# Mutating a nanobody against a DUF4224 domain-containing protein

The starting design was a 118-residue nanobody modelled against a DUF4224 domain-containing protein from Alcaligenaceae, which it touched with all three CDR loops and part of its framework.

Target sequence: MFRTTPSLTPDQFRWLKELRSRASLVGFDIPQPVRGQLEAMNYIEDRDGKATVTRPGAAALGSYREPPRP

Starting design: QVQLQESGGGLVQAGGSLRLSCAASGTTVSSLVVGWYRQAPGKERELVAGIAPRGYTYYADSVKSRFTISRDNAKNTVYLQMNSLKPEDTAVYYCAATRTVNSDEEYWGQGTQVTVSS

In silico complex, binder last:
């Protein structure tokens, strides 16, 4: 069975988490370039001006680990 | 029924280039989120590049500036241009796609081998 490695930067995680908590309210938007990155990773989808978290996006949120500090 | 067919893999020397193609049938590729994934022996599959229906792109840090994903809607095909190839890019490359509405369905190609010799 094929599995992808979930991967989020801290900015991507913060915005994806915020989106999930707001239930895709009209007018809420994730700033670029983060919005486009999440779309291209298939972590969010856009329906009539509302972004929603996909199942892969929810999985990526659940597996997020803070990266080590430099 | 949606089908994806990869092509363009092969053996190349380090520093060389390849272009992978992912031809879609049974749907319009511009309505899909398409990603190129790779899996090297003993490693997990990783997303290396993606393109959204609206045209936004994503690249993994390990391939950024060397790989370019693009889409040709007239040919219903997504490409991965791979430049400055390194031995660590050696892997089976897969294209995969999902619809933006009811995105529980994933479609996967069969994979194409890319081998980069030093």
């Amino acid at each position: 069975m094929f599995r992808t490695t979930p991967s989020l930067t801290p900015d991507q995680f913060r915005w994806l988490k915020e989106l999930r908590s707001r239930a895709s309210l009209v007018g809420f938007d994730i700033p670029q370039p983060v919005r486009g990155q999440l779309e291209a990773m298939n972590y969010i989808e856009d329906r009539d001006g509302k972004a929603t978290v996909t199942r892969p996006g929810a999985a990526a949120l659940g597996s997020y680990r803070e990266p080590p500090r430099p | 029924q949606v089908q994806l067919q990869e092509s363009g893999g092969g053996l190349v020397q380090a520093g060389g280039s390849l272009r992978l193609s992912c031809a879609a049938s049974g749907t319009t590729v511009s309505s899909l989120v398409v990603g190129w994934y790779r899996q090297a022996p003993g490693k997990e599959r990783e997303l290396v590049a993606g393109i959204a229906p609206r045209g936004y792109t994503y690249y993994a840090d390990s391939v950024k500036s060397r790989f370019t994903i693009s889409r040709d809607n007239a040919k219903n095909t997504v490409y991965l241009q791979m430049n400055s190839l390194k031995p660590e890019d050696t892997a089976v490359y897969y294209c995969a796609a999902t619809r933006t509405v009811n995105s529980d369905e994933e479609y996967w190609g069969q994979g194409t081998q890319v081998t980069v010799s030093s």

Numbering runs sequentially along each chain and follows no antibody scheme. Binder V33 in CDR1 and A52, R54, Y56 and Y58 in CDR2 sat around the target helix carrying G36, E39, A40 and M41. CDR3 reached target N42, E45 and R55, while the framework met mainly the target's N-terminal loop. All structures and binding effects described here were computed, and none was measured.

## A to N at position 52 and R to K at position 54

In CDR2, A52 rested against target E39 and A40, while R54 formed salt bridges with target E39 and D46. The variant came out far behind the starting design in the prediction, with no reliable placement on the target. Asparagine may have crowded the helix, or lysine may have bridged the acids less well.

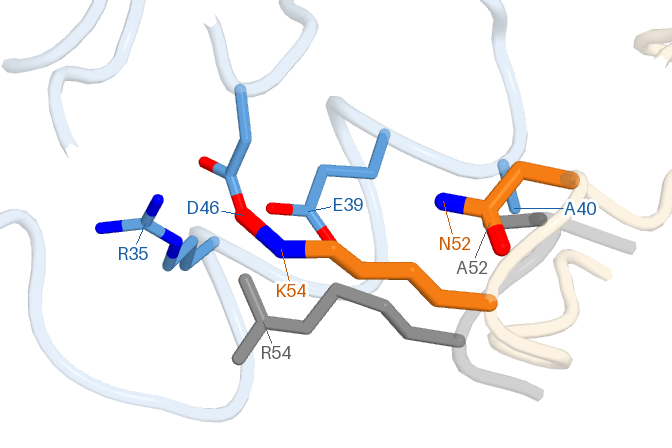
Binder mutations A52N and R54K, with old side chains in gray, new ones in orange, and target R35, E39, A40 and D46 in blue. Only one of the repeated predictions is pictured each time, with dashes for its possible hydrogen bonds; the text goes by what most predictions agree on, which may be fewer bonds.

## Y to I at position 58 and V to E at position 101

Binder Y58 covered target A40 and M41, and V101 in CDR3 grazed target E45. The predicted loss was large, and the binding mode was uncertain. Removing a broad ring or setting one glutamate near another could each have contributed.

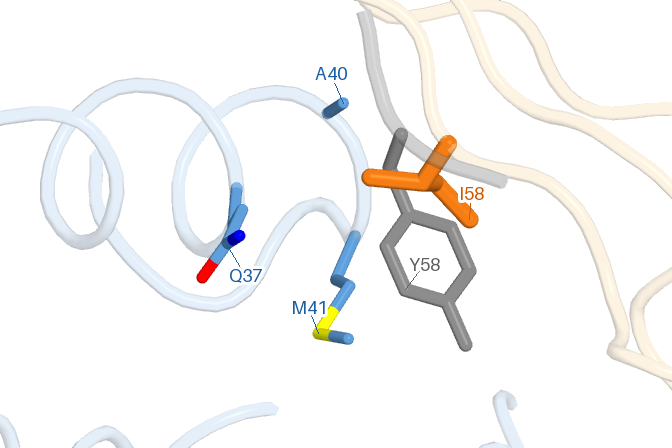
Binder Y58I with target Q37, A40 and M41.

## V to L at position 33 and Y to V at position 58

Binder V33 touched target A40 and N42, and Y58 touched target A40 and M41. This pair fell far behind in the prediction and gave no dependable complex. Both replacements were hydrophobic, suggesting that shape mattered at this patch too.

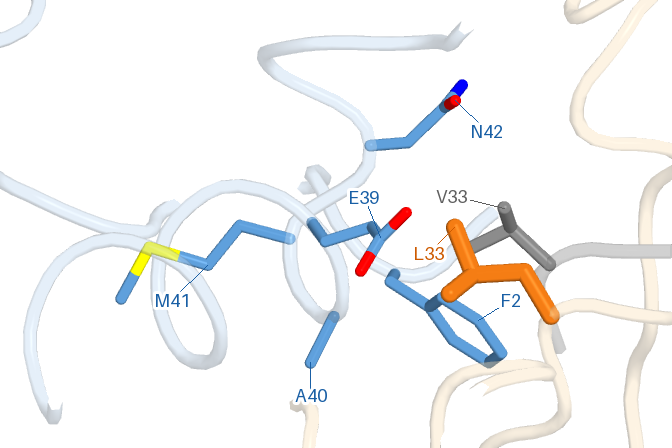
Binder V33L with target F2, E39, A40, M41 and N42.

## Y to H at position 56 and D to R at position 104

Binder Y56 hydrogen-bonded to target Q32 and lay over G36 and E39, while CDR3's D104 paired with target R55. A predicted loss followed, without a trustworthy arrangement of the chains. Histidine may have covered the helix poorly, or the new arginine may have repelled target R55.

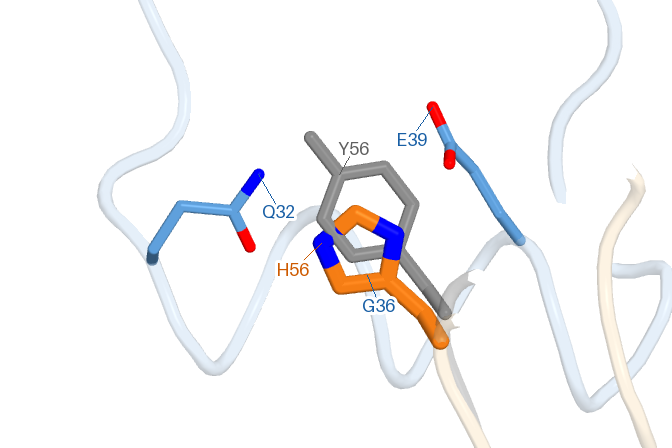
Binder Y56H with target Q32, G36 and E39.

## T to N at position 98 and D to Q at position 104

In CDR3, T98 hydrogen-bonded to target N42, and D104 made the salt bridge to target R55. The variant came out ahead in the prediction and replaced the starting design as the current lead. Binder N98 packed against target N42, while Q104 had no persistent partner. The salt bridge thus appeared dispensable, but these contacts did not explain the gain.

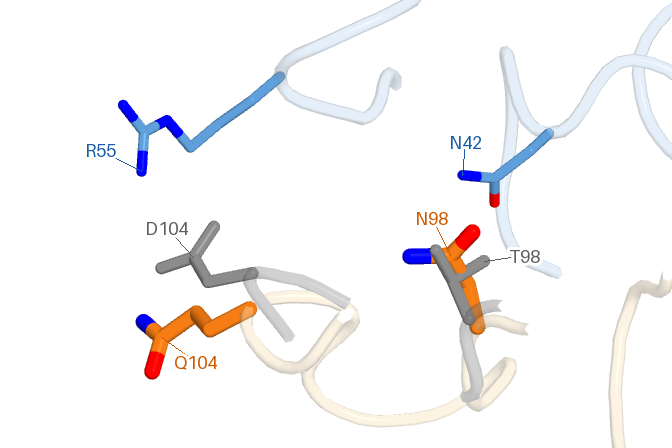
Binder T98N and D104Q with target N42 and R55.

## Y to I at position 58 and S to H at position 103

Binder Y58 still covered target A40 and M41, and S103 in CDR3 shared a backbone hydrogen bond with target E45. Against the current lead, the predicted loss was large, and no convincing complex emerged. Isoleucine at 58 had now appeared in two losing pairs, casting suspicion on it without isolating it.

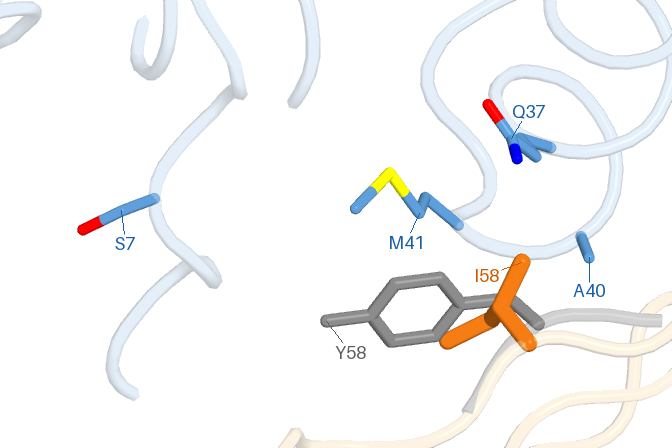
Binder Y58I with target S7, Q37, A40 and M41.

## A to Y at position 52 and S to H at position 103

Binder A52 sat against target E39 and A40, while S103 bonded to target E45. The prediction put the variant far behind and left its position unresolved. Tyrosine was plausibly too bulky for a site occupied by a methyl group, though H103 may also have hurt.

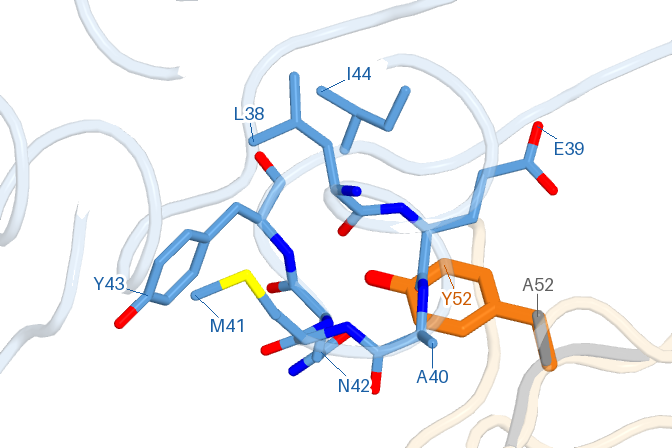
Binder A52Y, laid onto the earlier design's pose, with target L38 through I44.

## Y to R at position 56 and S to V at position 103

Binder Y56 lay on target Q32 and G36, hydrogen-bonding to the former, and S103 bonded to target E45. Replacing them brought a large predicted loss with no reliable pose. Glycine leaves a flat patch on a helix, which may suit a ring better than a flexible, charged chain.

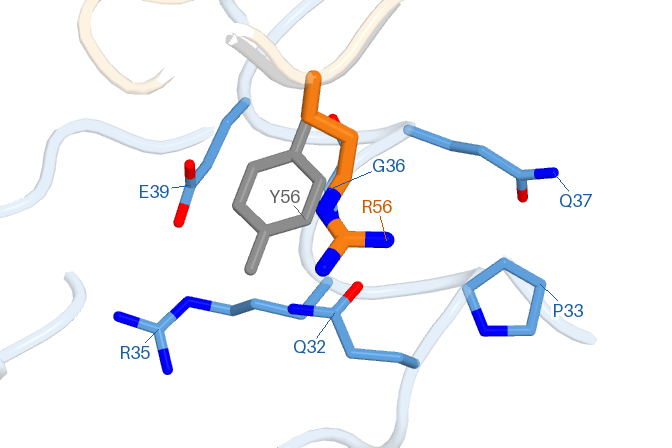
Binder Y56R, laid onto the earlier design's pose, with target Q32, R35, G36 and E39.

## Y to F at position 58 and T to Y at position 100

Binder Y58 covered target A40 and M41, whereas T100 in CDR3 only brushed target E45 and D46. This variant came out far ahead in the prediction and became the current lead, retaining N98 and Q104.

Binder F58 kept the old contacts and added target P6. Binder Y100 hydrogen-bonded to target R35, packed against E39, E45 and D46, and paired backbones with D46. Its neighbours engaged too: V101 touched target D46, and N102 bonded to the backbones of target D46 and D48. Tyrosine probably anchored CDR3 along the target strand, while phenylalanine suited a nonpolar patch, although their contributions could not be separated.

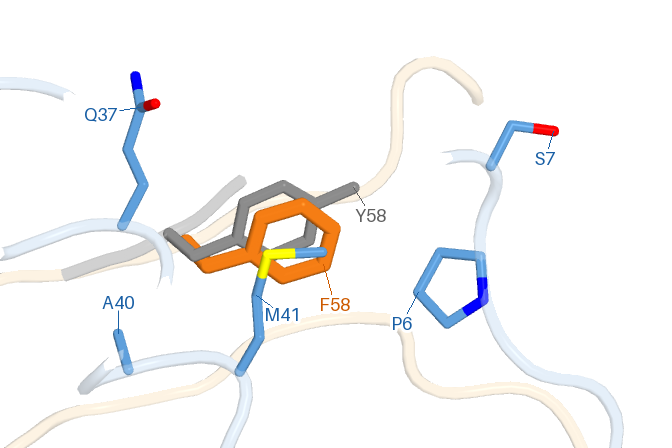
Binder Y58F with target P6, S7, Q37, A40 and M41.

## R to H at position 54 and F to L at position 58

Binder R54 formed a salt bridge with target E39, near the like-charged R35, and F58 covered target P6, A40 and M41. The result was a large predicted loss and an ill-defined complex. Mostly neutral histidine would be expected to weaken the charge pairing, and leucine offers less surface than a ring.

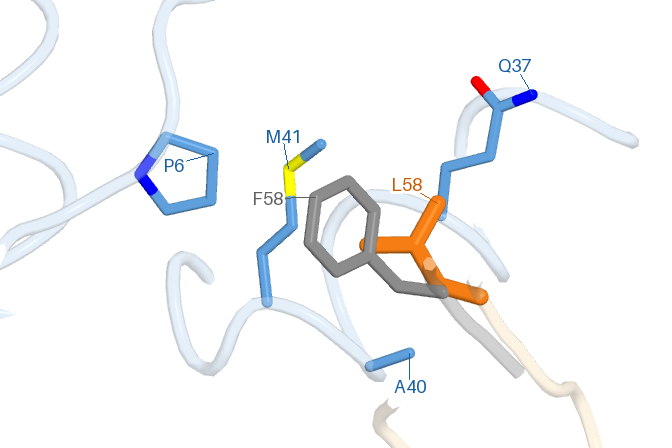
Binder F58L with target P6, Q37, A40 and M41.

## R to K at position 99 and V to Y at position 101

In CDR3, R99 skimmed target E45, and V101 leaned on target D46. The variant finished far behind in the prediction. K99 made no lasting contact, and Y101 still touched target D46. Despite new contacts farther along the loop, binder Y100 lost its bond to target R35 and N102 its bonds to the target backbone, suggesting that CDR3 had shifted.

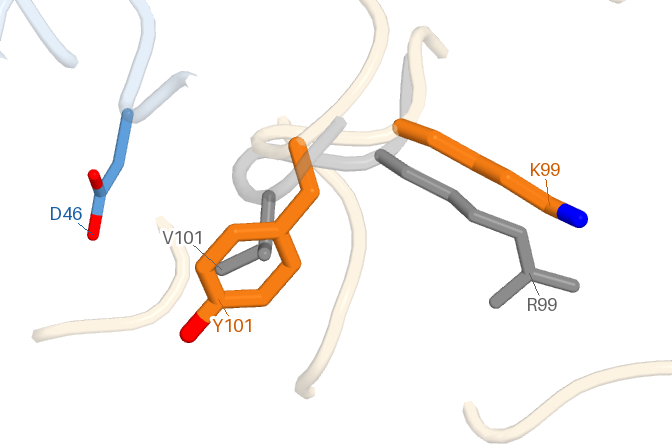
Binder V101Y and R99K with target D46.

## G to A at position 50 and Y to F at position 56

In CDR2, G50 scarcely reached target A40, while Y56 hydrogen-bonded to target Q32. The predicted loss was large. Binder A50 now met target A40, and F56 kept its packing without the bond. Binder V33, L47 and F58 lost contact with target N42, M41 and A40, respectively. The added methyl may have wedged the surfaces apart, and the missing hydroxyl may also have mattered.

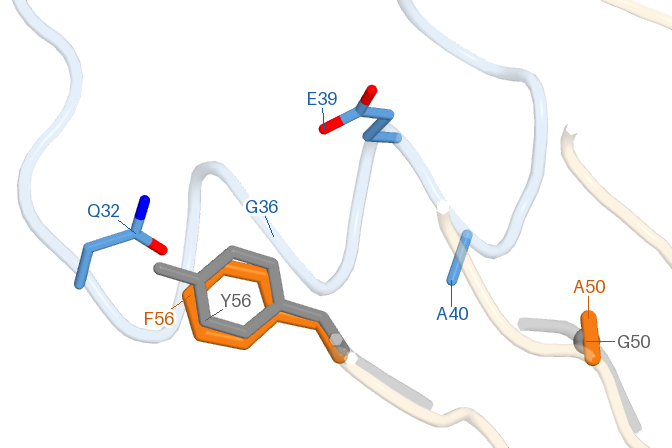
Binder Y56F and G50A with target Q32, G36, E39 and A40.

## V to Y at position 33 and R to Y at position 99

Binder V33 rested on target A40 and N42, and R99 grazed target E45. In the prediction, the pair came out far behind. Y99 found no steady partner, while Y33 bonded to the backbone of target A40 and packed from A40 to N42. However, binder L47, A52 and N98 each lost a contact on that stretch, perhaps displaced by the ring.

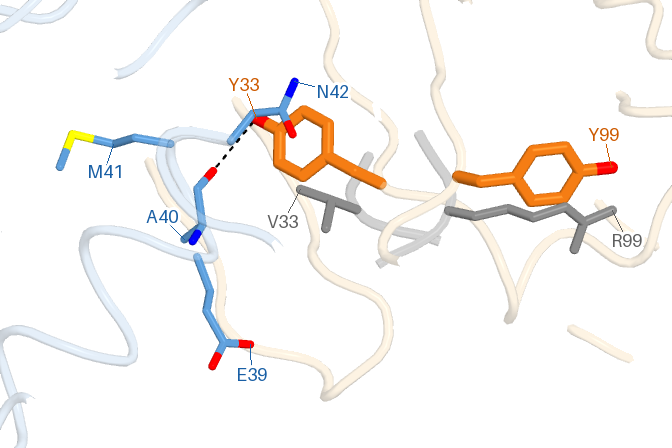
Binder V33Y and R99Y with target E39, A40, M41 and N42.

## N to Y at position 102 and S to Y at position 103

Binder N102 hydrogen-bonded to target D46 and D48, and S103 now shared a backbone bond with target R47. A large predicted loss resulted. Y102 merely packed against target R47, Y103 had no stable contact, and Y100 exchanged its bond to target R35 for contacts with E45, T54 and P56. The two rings probably disrupted the loop's fit along the strand.

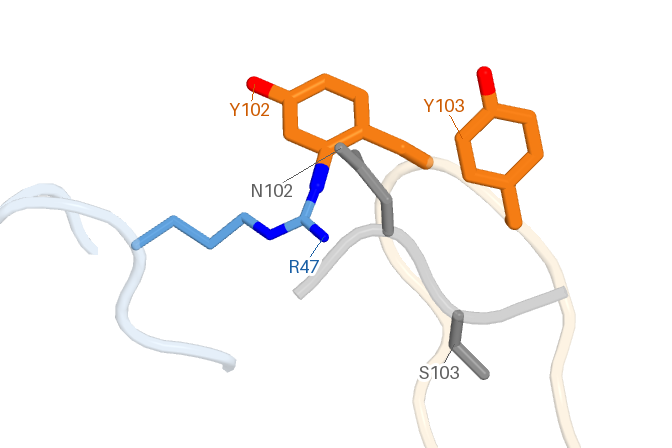
Binder N102Y and S103Y with target R47, the old binder laid onto the new pose.

## V to Q at position 33 and Y to Q at position 100

Binder V33 touched target A40 and N42, while Y100 spanned the target helix and strand from R35 to D46. The variant trailed far behind in the prediction. Q33 bonded to the backbone of target A40, and Q100 made a backbone bond with target E45 and touched T54. Binder residues 101 to 103 each lost a contact, consistent with tyrosine having held the loop in place.

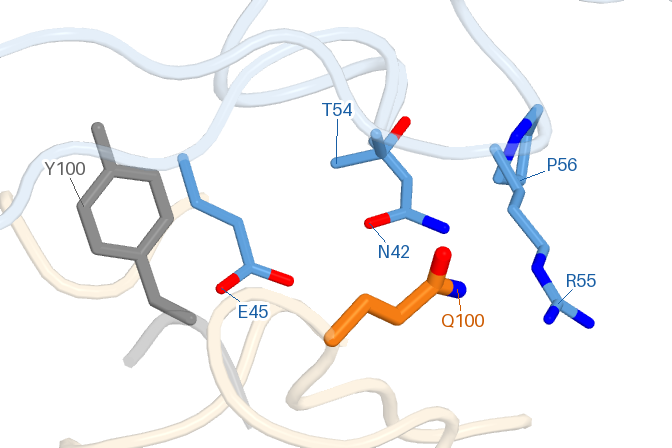
Binder Y100Q with target N42, E45, T54, R55 and P56, the old binder laid onto the new pose.

## R to N at position 54 and S to T at position 103

Binder R54 paired with target E39, and S103 bonded to target R47. These mutations produced a large predicted loss, and the nanobody could not be placed reliably. Asparagine cannot form the salt bridge, a plausible cause, though threonine's branching may have contributed.

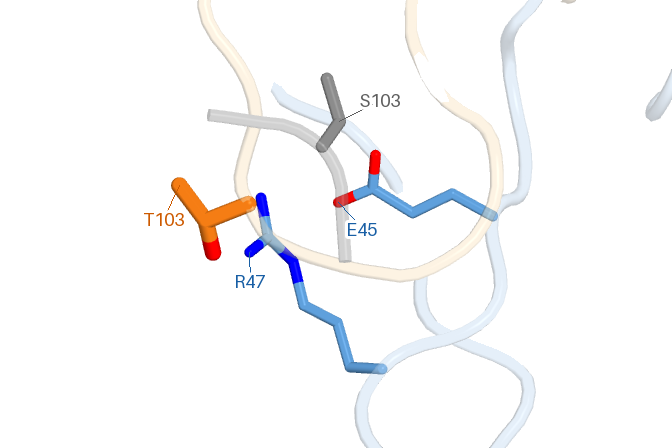
Binder S103T, laid onto the earlier design's pose, with target E45 and R47.

## Y to L at position 56 and F to Y at position 58

Binder Y56 lay on target Q32 and G36, and F58 on target P6, A40 and M41. The variant came out far behind in the prediction, with its binding mode unsettled. Earlier designs had docked with Y58, so leucine at 56 seemed the likelier disruption.

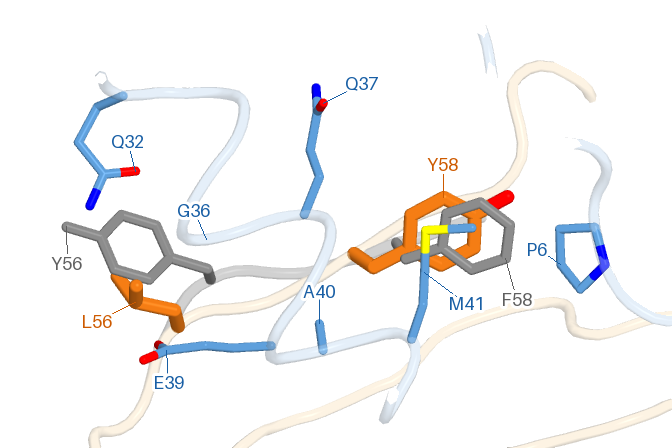
Binder F58Y and Y56L with target P6, Q32, G36, A40 and M41.

## The design with T98N, D104Q, Y58F and T100Y

The best design carried these four mutations. It came out far ahead of the start in the prediction, with a confidently modelled interface.

Final design: QVQLQESGGGLVQAGGSLRLSCAASGTTVSSLVVGWYRQAPGKERELVAGIAPRGYTFYADSVKSRFTISRDNAKNTVYLQMNSLKPEDTAVYYCAANRYVNSQEEYWGQGTQVTVSS

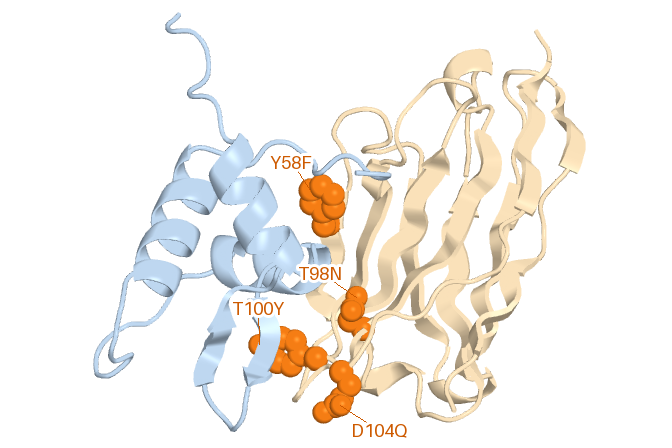
The final complex, with the target in pale blue, the binder in pale orange and side chains that differ from the start as orange spheres.

Because mutations came in pairs, preferences at single positions remained inferences. Along the target helix, the predictions favored compact binder residues at 33, 50 and 52, arginine at 54 facing target E39, tyrosine at 56 over target Q32 and G36, and phenylalanine at 58 on target P6, A40 and M41. The framework, never mutated, held the target's N-terminal loop.

In CDR3, they favored tyrosine at 100 between the target helix and strand, followed by the modestly sized V101, N102 and S103 along target D46 to D48. Asparagine at 98 and glutamine at 104 were favored together, even without a salt bridge to target R55. The predictions argued against adding bulk beside target A40, removing the binder's rings at 56, 58 or 100, replacing R54, or putting rings at 101 to 103, where new contacts came at the expense of established hydrogen bonds.